# Mutating a minibinder against a RimI-like acetylase

The target was a ribosomal protein S18 acetylase RimI-like enzyme from Sphingomonadales.

Target sequence: MIVRPGRQADIAALAVVELSASEVFAGTHMAWAVGQTSAPEHFSAALSQNALWVAEIGGTPVGYLRGERLENSFYIDEISVSQSHQRRGIGRSLMEAALAEAAKRRFTAACLTTDRTIPWNAPYYERFGFRVLAADRTPPALARRLAMQPSPARRCVMWRDLCRSGTATG

Starting binder sequence: GNKYYFSREFFPLMDEELLKELIEQLKKNLDKLEDEKEELEAKGPDSPEVREELEEVEERLEQVEEKYEEAKEYYEEEFEEEEEQ

Every structure and every effect on binding below is a prediction model's informed guess, and none was measured.

## 1. F6Q and E21Y

The first mutant combined F6Q with E21Y and gave a large predicted loss against the starting design, which remained the incumbent. The binder's loop residue Phe6 had rested on the target's Leu19 and Thr37, while Glu21, in binder helix 2, only grazed target Val16.

The mutant could not be placed reliably on the target, so its contacts are unknown. Replacing a phenyl ring with a polar amide may have removed a hydrophobic anchor, but neither mutation was tried alone.

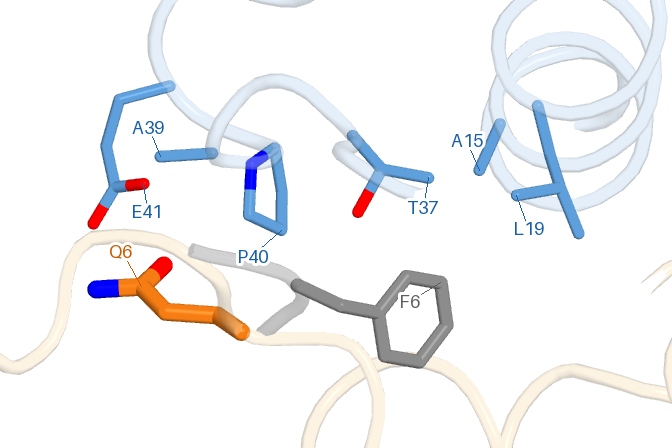
F6Q, with the old side chain in gray, the new one in orange, and target residues including Leu19 and Thr37 in blue. Throughout, dashed lines are the polar contacts of just the one model drawn; a bond that most other predictions lack is treated as absent in the text.

## 2. E21K and Q25N

Together, E21K and Q25N were computed to be strongly unfavorable. In the incumbent's helix 2, Gln25 lay across the target's Val16, Leu19 and Ser20 and hydrogen-bonded to its Glu23, whereas binder Glu21 was peripheral.

Again, no trustworthy arrangement of the complex emerged. Asparagine keeps glutamine's amide but is one methylene shorter, so it plausibly lacked the reach to do both jobs. A contribution from the new lysine cannot be excluded.

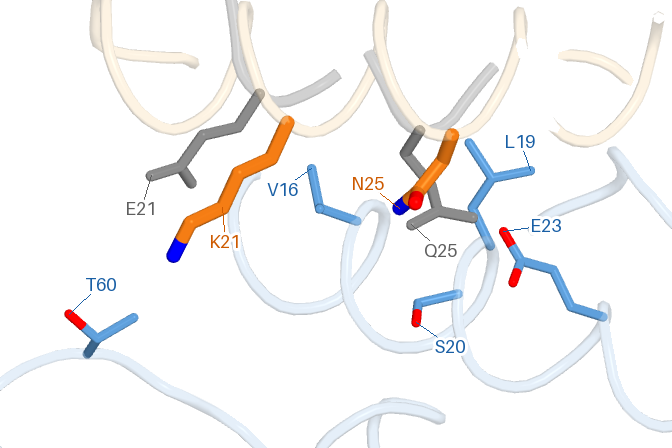
Q25N and E21K near the target's Val16, Leu19, Ser20 and Glu23.

## 3. E36S

E36S, in helix 2, was computed to be neutral and was not kept. Binder Glu36 had hydrogen-bonded to the backbone of target Gly27 and leaned on target Ala31. Serine preserved the hydrogen bond but gave up the packing, and the bond from binder Asn29 to target Glu23 also disappeared. Apparently neither lost contact was essential.

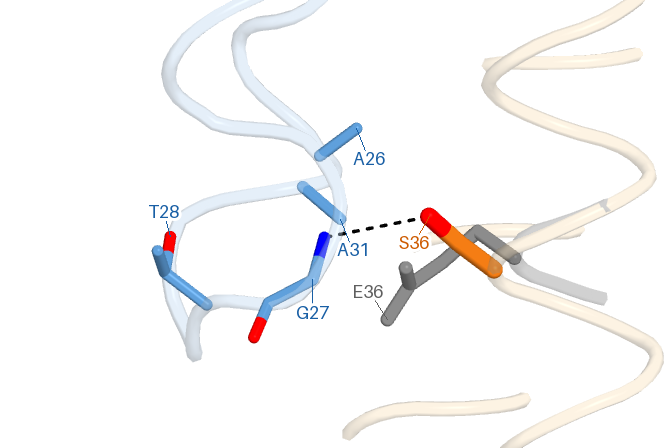
E36S beside the target's Ala26, Gly27, Thr28 and Ala31.

## 4. L22F

The helix 2 mutation L22F brought a predicted loss. Binder Leu22 had sat against target Val16, and phenylalanine reached target Leu19 as well. Elsewhere, binder Tyr5 picked up target Ala39, but the binder's Phe6, Phe10 and Asn29 lost their respective contacts with the target's Thr37, Phe43 and Glu23.

The larger ring may have nudged its neighbors out of position. An extra local contact need not improve the interface as a whole.

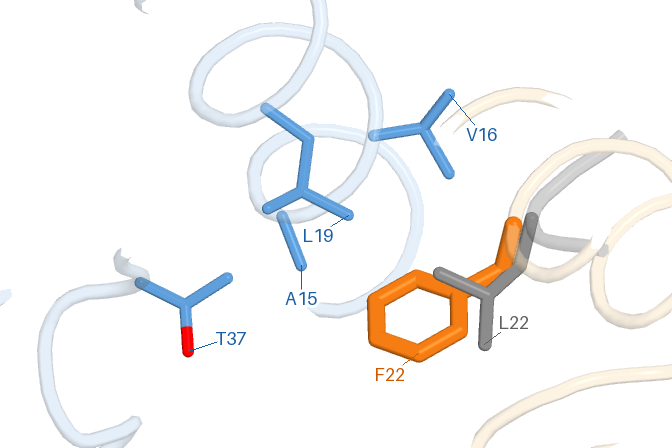
L22F with the target's Ala15, Val16, Leu19 and Thr37.

## 5. Y4P and K32R

Pairing Y4P with K32R was computed to be unfavorable. In binder helix 2, Arg32 kept lysine's contacts with the target's Glu23 and Ala26 and added a salt bridge to that glutamate. In the binder's loop, Tyr4 had lain against the target's Trp32, Gln36 and Pro150, whereas proline only brushed Gln36.

Proline has no aromatic surface and restricts the backbone, which may have outweighed the salt bridge, although the two effects were not separated.

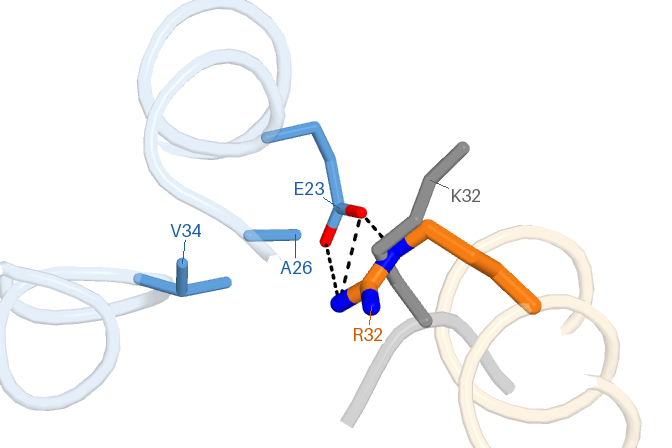
K32R near the target's Glu23, Ala26 and Val34.

## 6. S7L and E9L

A mutant carrying S7L and E9L came out as a predicted loss. Binder position 7, in the loop, made only glancing contact either way. In helix 1, replacing Glu9 removed a negative charge near target Glu41 and set a leucine against target Pro40.

That looks attractive locally, but binder Phe6 traded target Thr37 for Ala39, and binder Asn29 lost its bond to target Glu23. A disturbed loop is one possible cause, with neither mutation singled out.

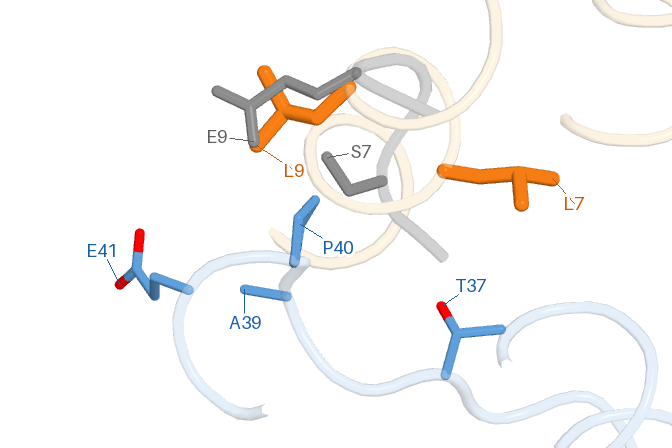
E9L and S7L alongside the target's Thr37, Ala39, Pro40 and Glu41.

## 7. E56M

E56M, in helix 3, produced a predicted gain and became the incumbent. Both the old glutamate and the new methionine lay against the target's Trp32. Binder Glu36 also gained contact with target Ala26, while binder Phe10 lost target Phe43.

The likely advantage was a better chemical match to the same partner. Methionine's flexible, nonpolar side chain suits an indole ring and avoids the cost of partly shielding a carboxylate from water.

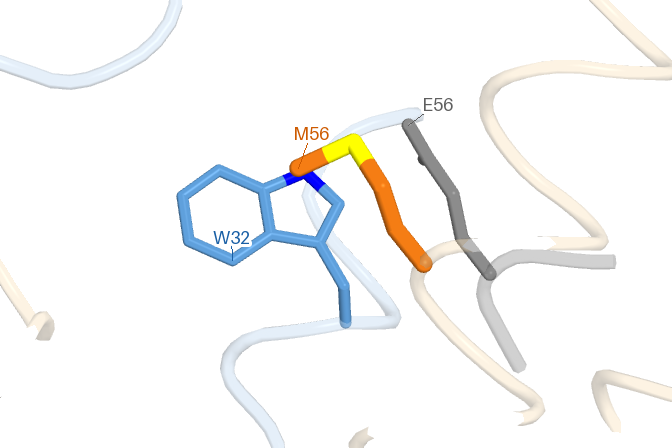
E56M next to the target's Trp32.

## 8. K28L

Added on top of E56M, K28L was computed to be unfavorable. Lysine and leucine at this helix 2 position both just skimmed target Glu23. The binder's loop gained contacts with the target's Thr37 and Leu19, while binder Glu53 came away from target His29.

These shifts do not clearly explain the result. Lysine may have offered a longer-range attraction to the target's glutamate that leucine could not.

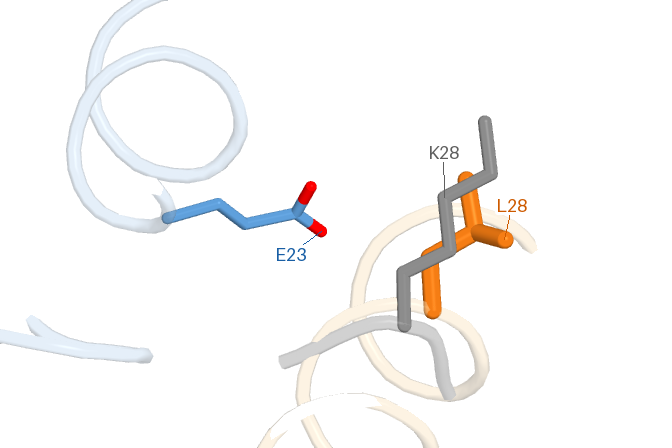
K28L near the target's Glu23.

## 9. Y5V

The loop mutation Y5V left the prediction essentially unchanged, and the incumbent stayed. Binder Tyr5 had hydrogen-bonded through its backbone to target Thr37, which valine touched only lightly. Binder Phe6 gained contact with target Leu19, and binder Glu53 lost target His29. The loop seemed able to settle in more than one way, with little need for this tyrosine's ring.

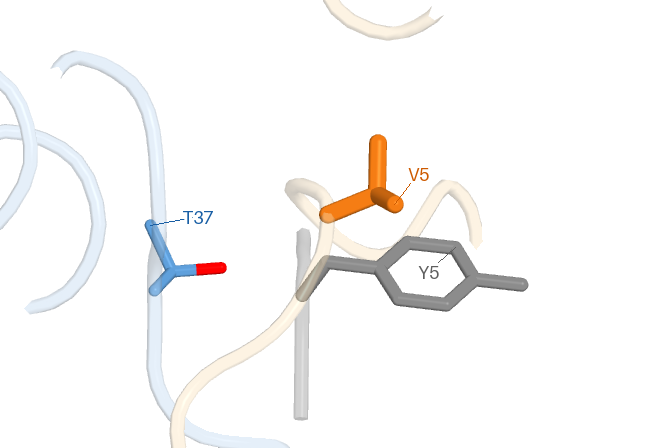
Y5V beside the target's Thr37.

## 10. F10Y and E36S

Combining F10Y with E36S was computed to be favorable, and both joined E56M in the incumbent. In helix 1, Tyr10 kept phenylalanine's contacts with the target's Ile11, Ala12, Ala15 and Pro40, and its hydroxyl added a hydrogen bond to the backbone of target Ser38. In helix 2, Ser36 retained only faint contact with the target's Ala26, Gly27 and Ala31. Binder Asn29 gained a bond to target Ser22 and packing against target Val34.

E36S had been neutral in mutant 3, which points toward the tyrosine. That test lacked E56M, however, so the gain can be assigned safely only to the pair.

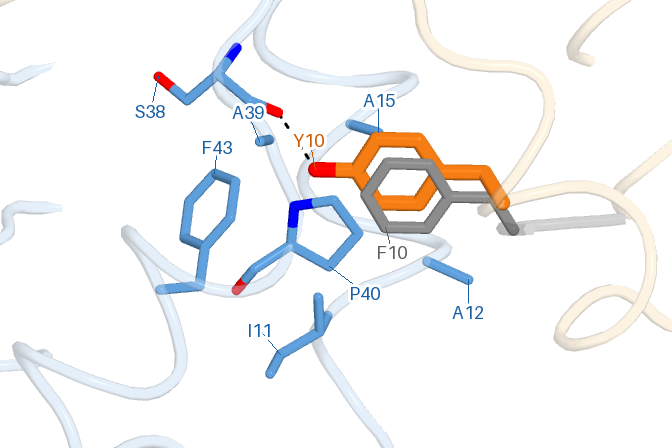
F10Y among target residues including Ile11, Ala12, Ala15, Ser38 and Pro40.

## 11. Y5G

Y5G made no appreciable predicted difference and was not adopted. In the new incumbent, Tyr5 only skirted the target's Gly35, Gln36 and Thr37. Glycine formed a backbone hydrogen bond to that threonine, while binder Asn29 lost its bond to target Ser22. As with valine, the result suggested that the side chain at position 5 contributed little.

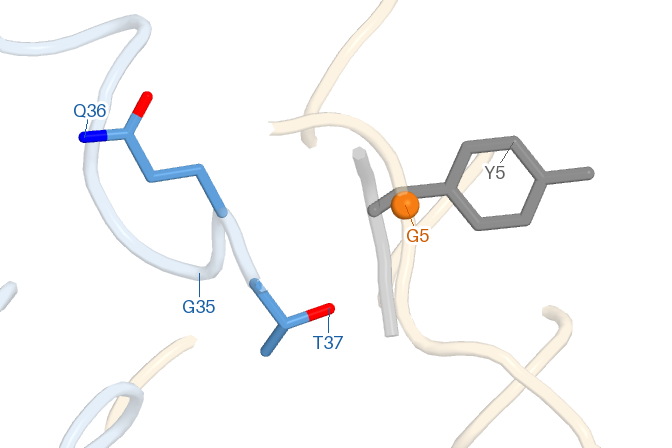
Y5G alongside the target's Gly35, Gln36 and Thr37.

## 12. N2G and N29V

N2G and N29V together led to a predicted loss. In helix 2, binder Asn29 had hydrogen-bonded to the target's Ser22 and Leu19 backbone while nestling against its Val34 and Gly35. Valine kept that packing and touched target Leu19, but made neither bond. Glycine at binder position 2 gave up only marginal loop contacts, and binder Phe6 slipped off target Leu19.

Leaving the target's polar groups without their amide partner is the more plausible cause, though N29V was never tried alone.

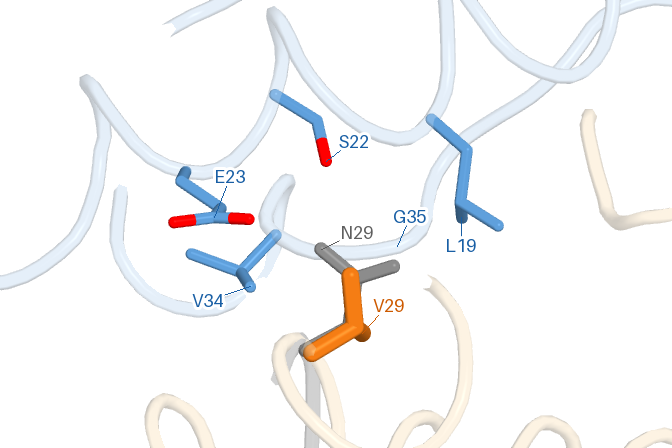
N29V with the target's Leu19, Ser22, Glu23, Val34 and Gly35.

## 13. K3V

With K3V, the computed outcome was a tie, so the incumbent stood. The binder's loop residue Lys3 had formed salt bridges with the target's Glu18 and Glu78 and lain against its Gln36. Valine made no lasting contact.

The contacts alone would have suggested a loss. Salt bridges near a flexible chain end may yield little net benefit, because forming them costs both hydration and freedom of movement.

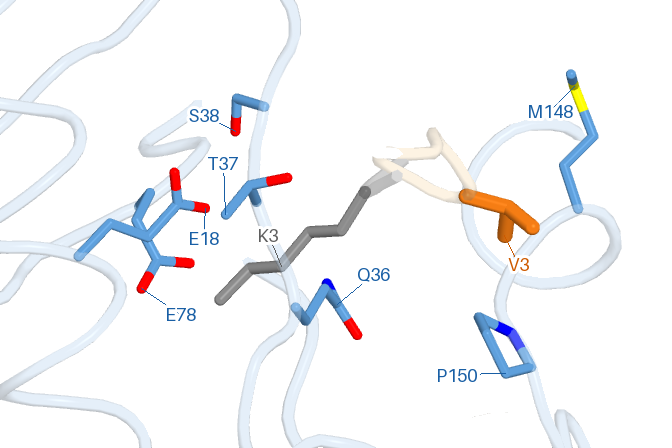
K3V near target residues including Glu18, Gln36 and Glu78.

## 14. E34K

The charge reversal E34K was predicted to be neutral and was set aside. Neither glutamate nor lysine at this position in binder helix 2 engaged the target consistently, which probably explains why the sign of the charge mattered so little.

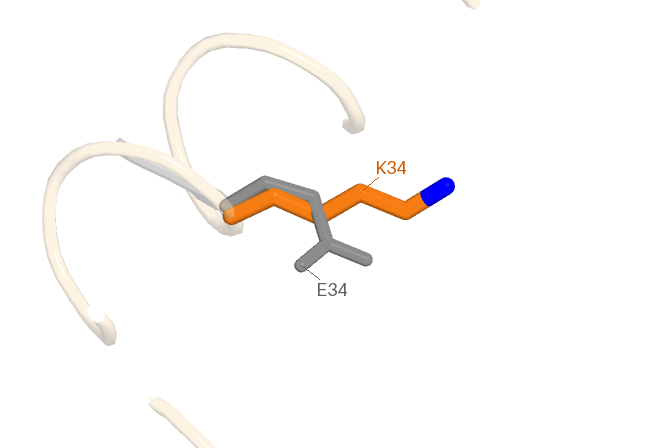
E34K, with no target residue close enough to be drawn.

## 15. N2Y

N2Y yielded neither a predicted gain nor a loss, leaving the incumbent in place. Binder Asn2 had hovered at the edge of the target's His42 and Met148, and tyrosine instead grazed its Pro150. The ring apparently found no snug site from this end of the loop.

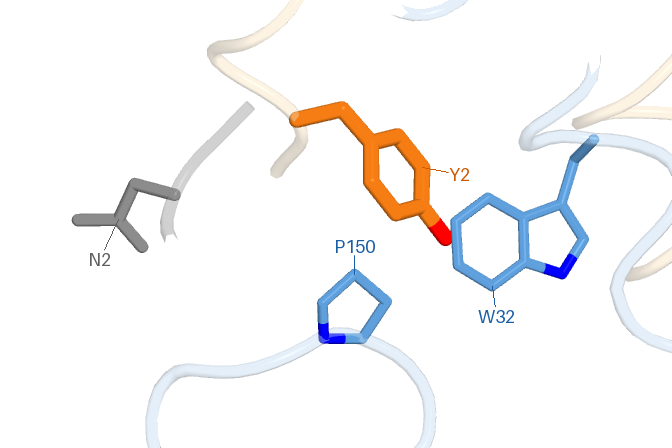
N2Y near the target's Trp32 and Pro150, with the old binder laid onto the new pose.

## 16. Y4N and Q25F

The combination of Y4N and Q25F was computed to be strongly unfavorable. Binder Tyr4 had paired backbone to backbone with target Thr37 and rested on target Ala39, whereas asparagine made only light contacts. In helix 2, Phe25 touched the target's Leu19 and Glu23 but lacked glutamine's hydrogen bond to Glu23 and its packing on Val16 and Ser20.

Binder Phe6 shifted its backbone bond from target Thr37 to Gly35, and the binder's Met14 and Leu22 lost the target's Ala12 and Val16, respectively. Either mutation could have driven this broad rearrangement.

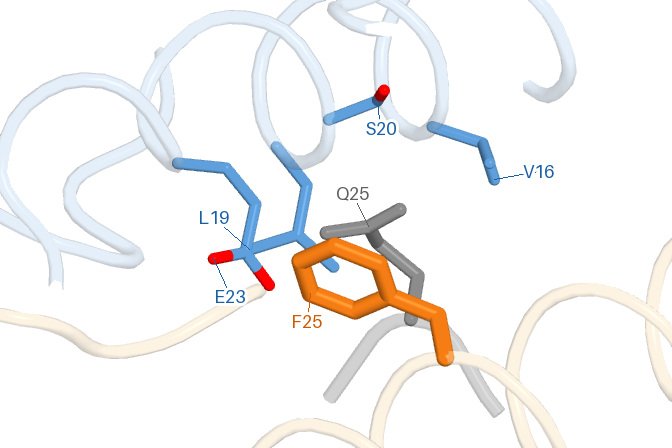
Q25F beside the target's Val16, Leu19, Ser20 and Glu23.

## The resulting design

The best design was mutant 10, which carried F10Y, E36S and E56M. It showed a large predicted gain over the start, and its interface was modelled with confidence.

Final binder sequence: GNKYYFSREYFPLMDEELLKELIEQLKKNLDKLEDSKEELEAKGPDSPEVREELEMVEERLEQVEEKYEEAKEYYEEEFEEEEEQ

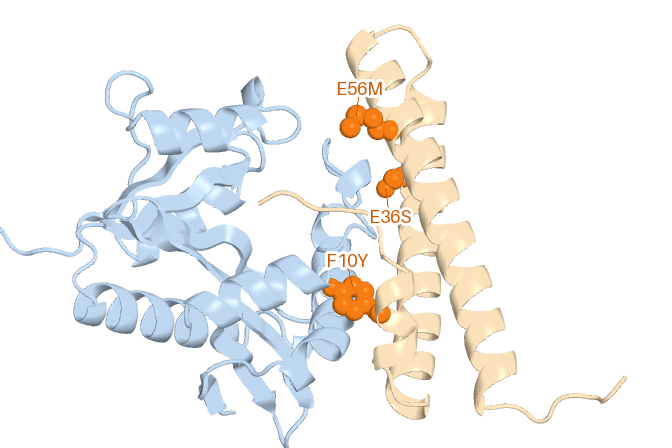
The whole final complex, with the target in pale blue, the binder in pale orange, and side chains that differ from the start as orange spheres.

## What this target wants from a binder

The predictions favor nonpolar coverage of the target helix running from Ile11 through Leu19, supplied by the binder's Phe6, Tyr10, Met14, Leu18, Leu22 and Leu26. Fit appears to matter more than bulk, since leucine did better than phenylalanine at position 22. At a second patch, around the target's Ala31, Trp32 and Val34, the binder uses Leu33, Met56, Val57 and Arg60. The clearest single lesson lies there: methionine is preferred to glutamate against the tryptophan.

The predictions also appear to favor side chains that pack and hydrogen-bond at once. On the binder, that means tyrosine at 10 for the target's Ser38 backbone, glutamine at 25 for its Glu23, and asparagine at 29 for its Leu19 backbone and Ser22. Each of these preferences rests on paired mutations.

Binder positions 2, 3, 5, 34 and 36 each tolerated at least one substitution. The changes to avoid, as far as these predictions go, are extra bulk at 22, leucine in place of Lys28 and, less certainly, removal of the aromatic rings at 4 and 6, paired leucines at 7 and 9, or replacement of Gln25 or Asn29.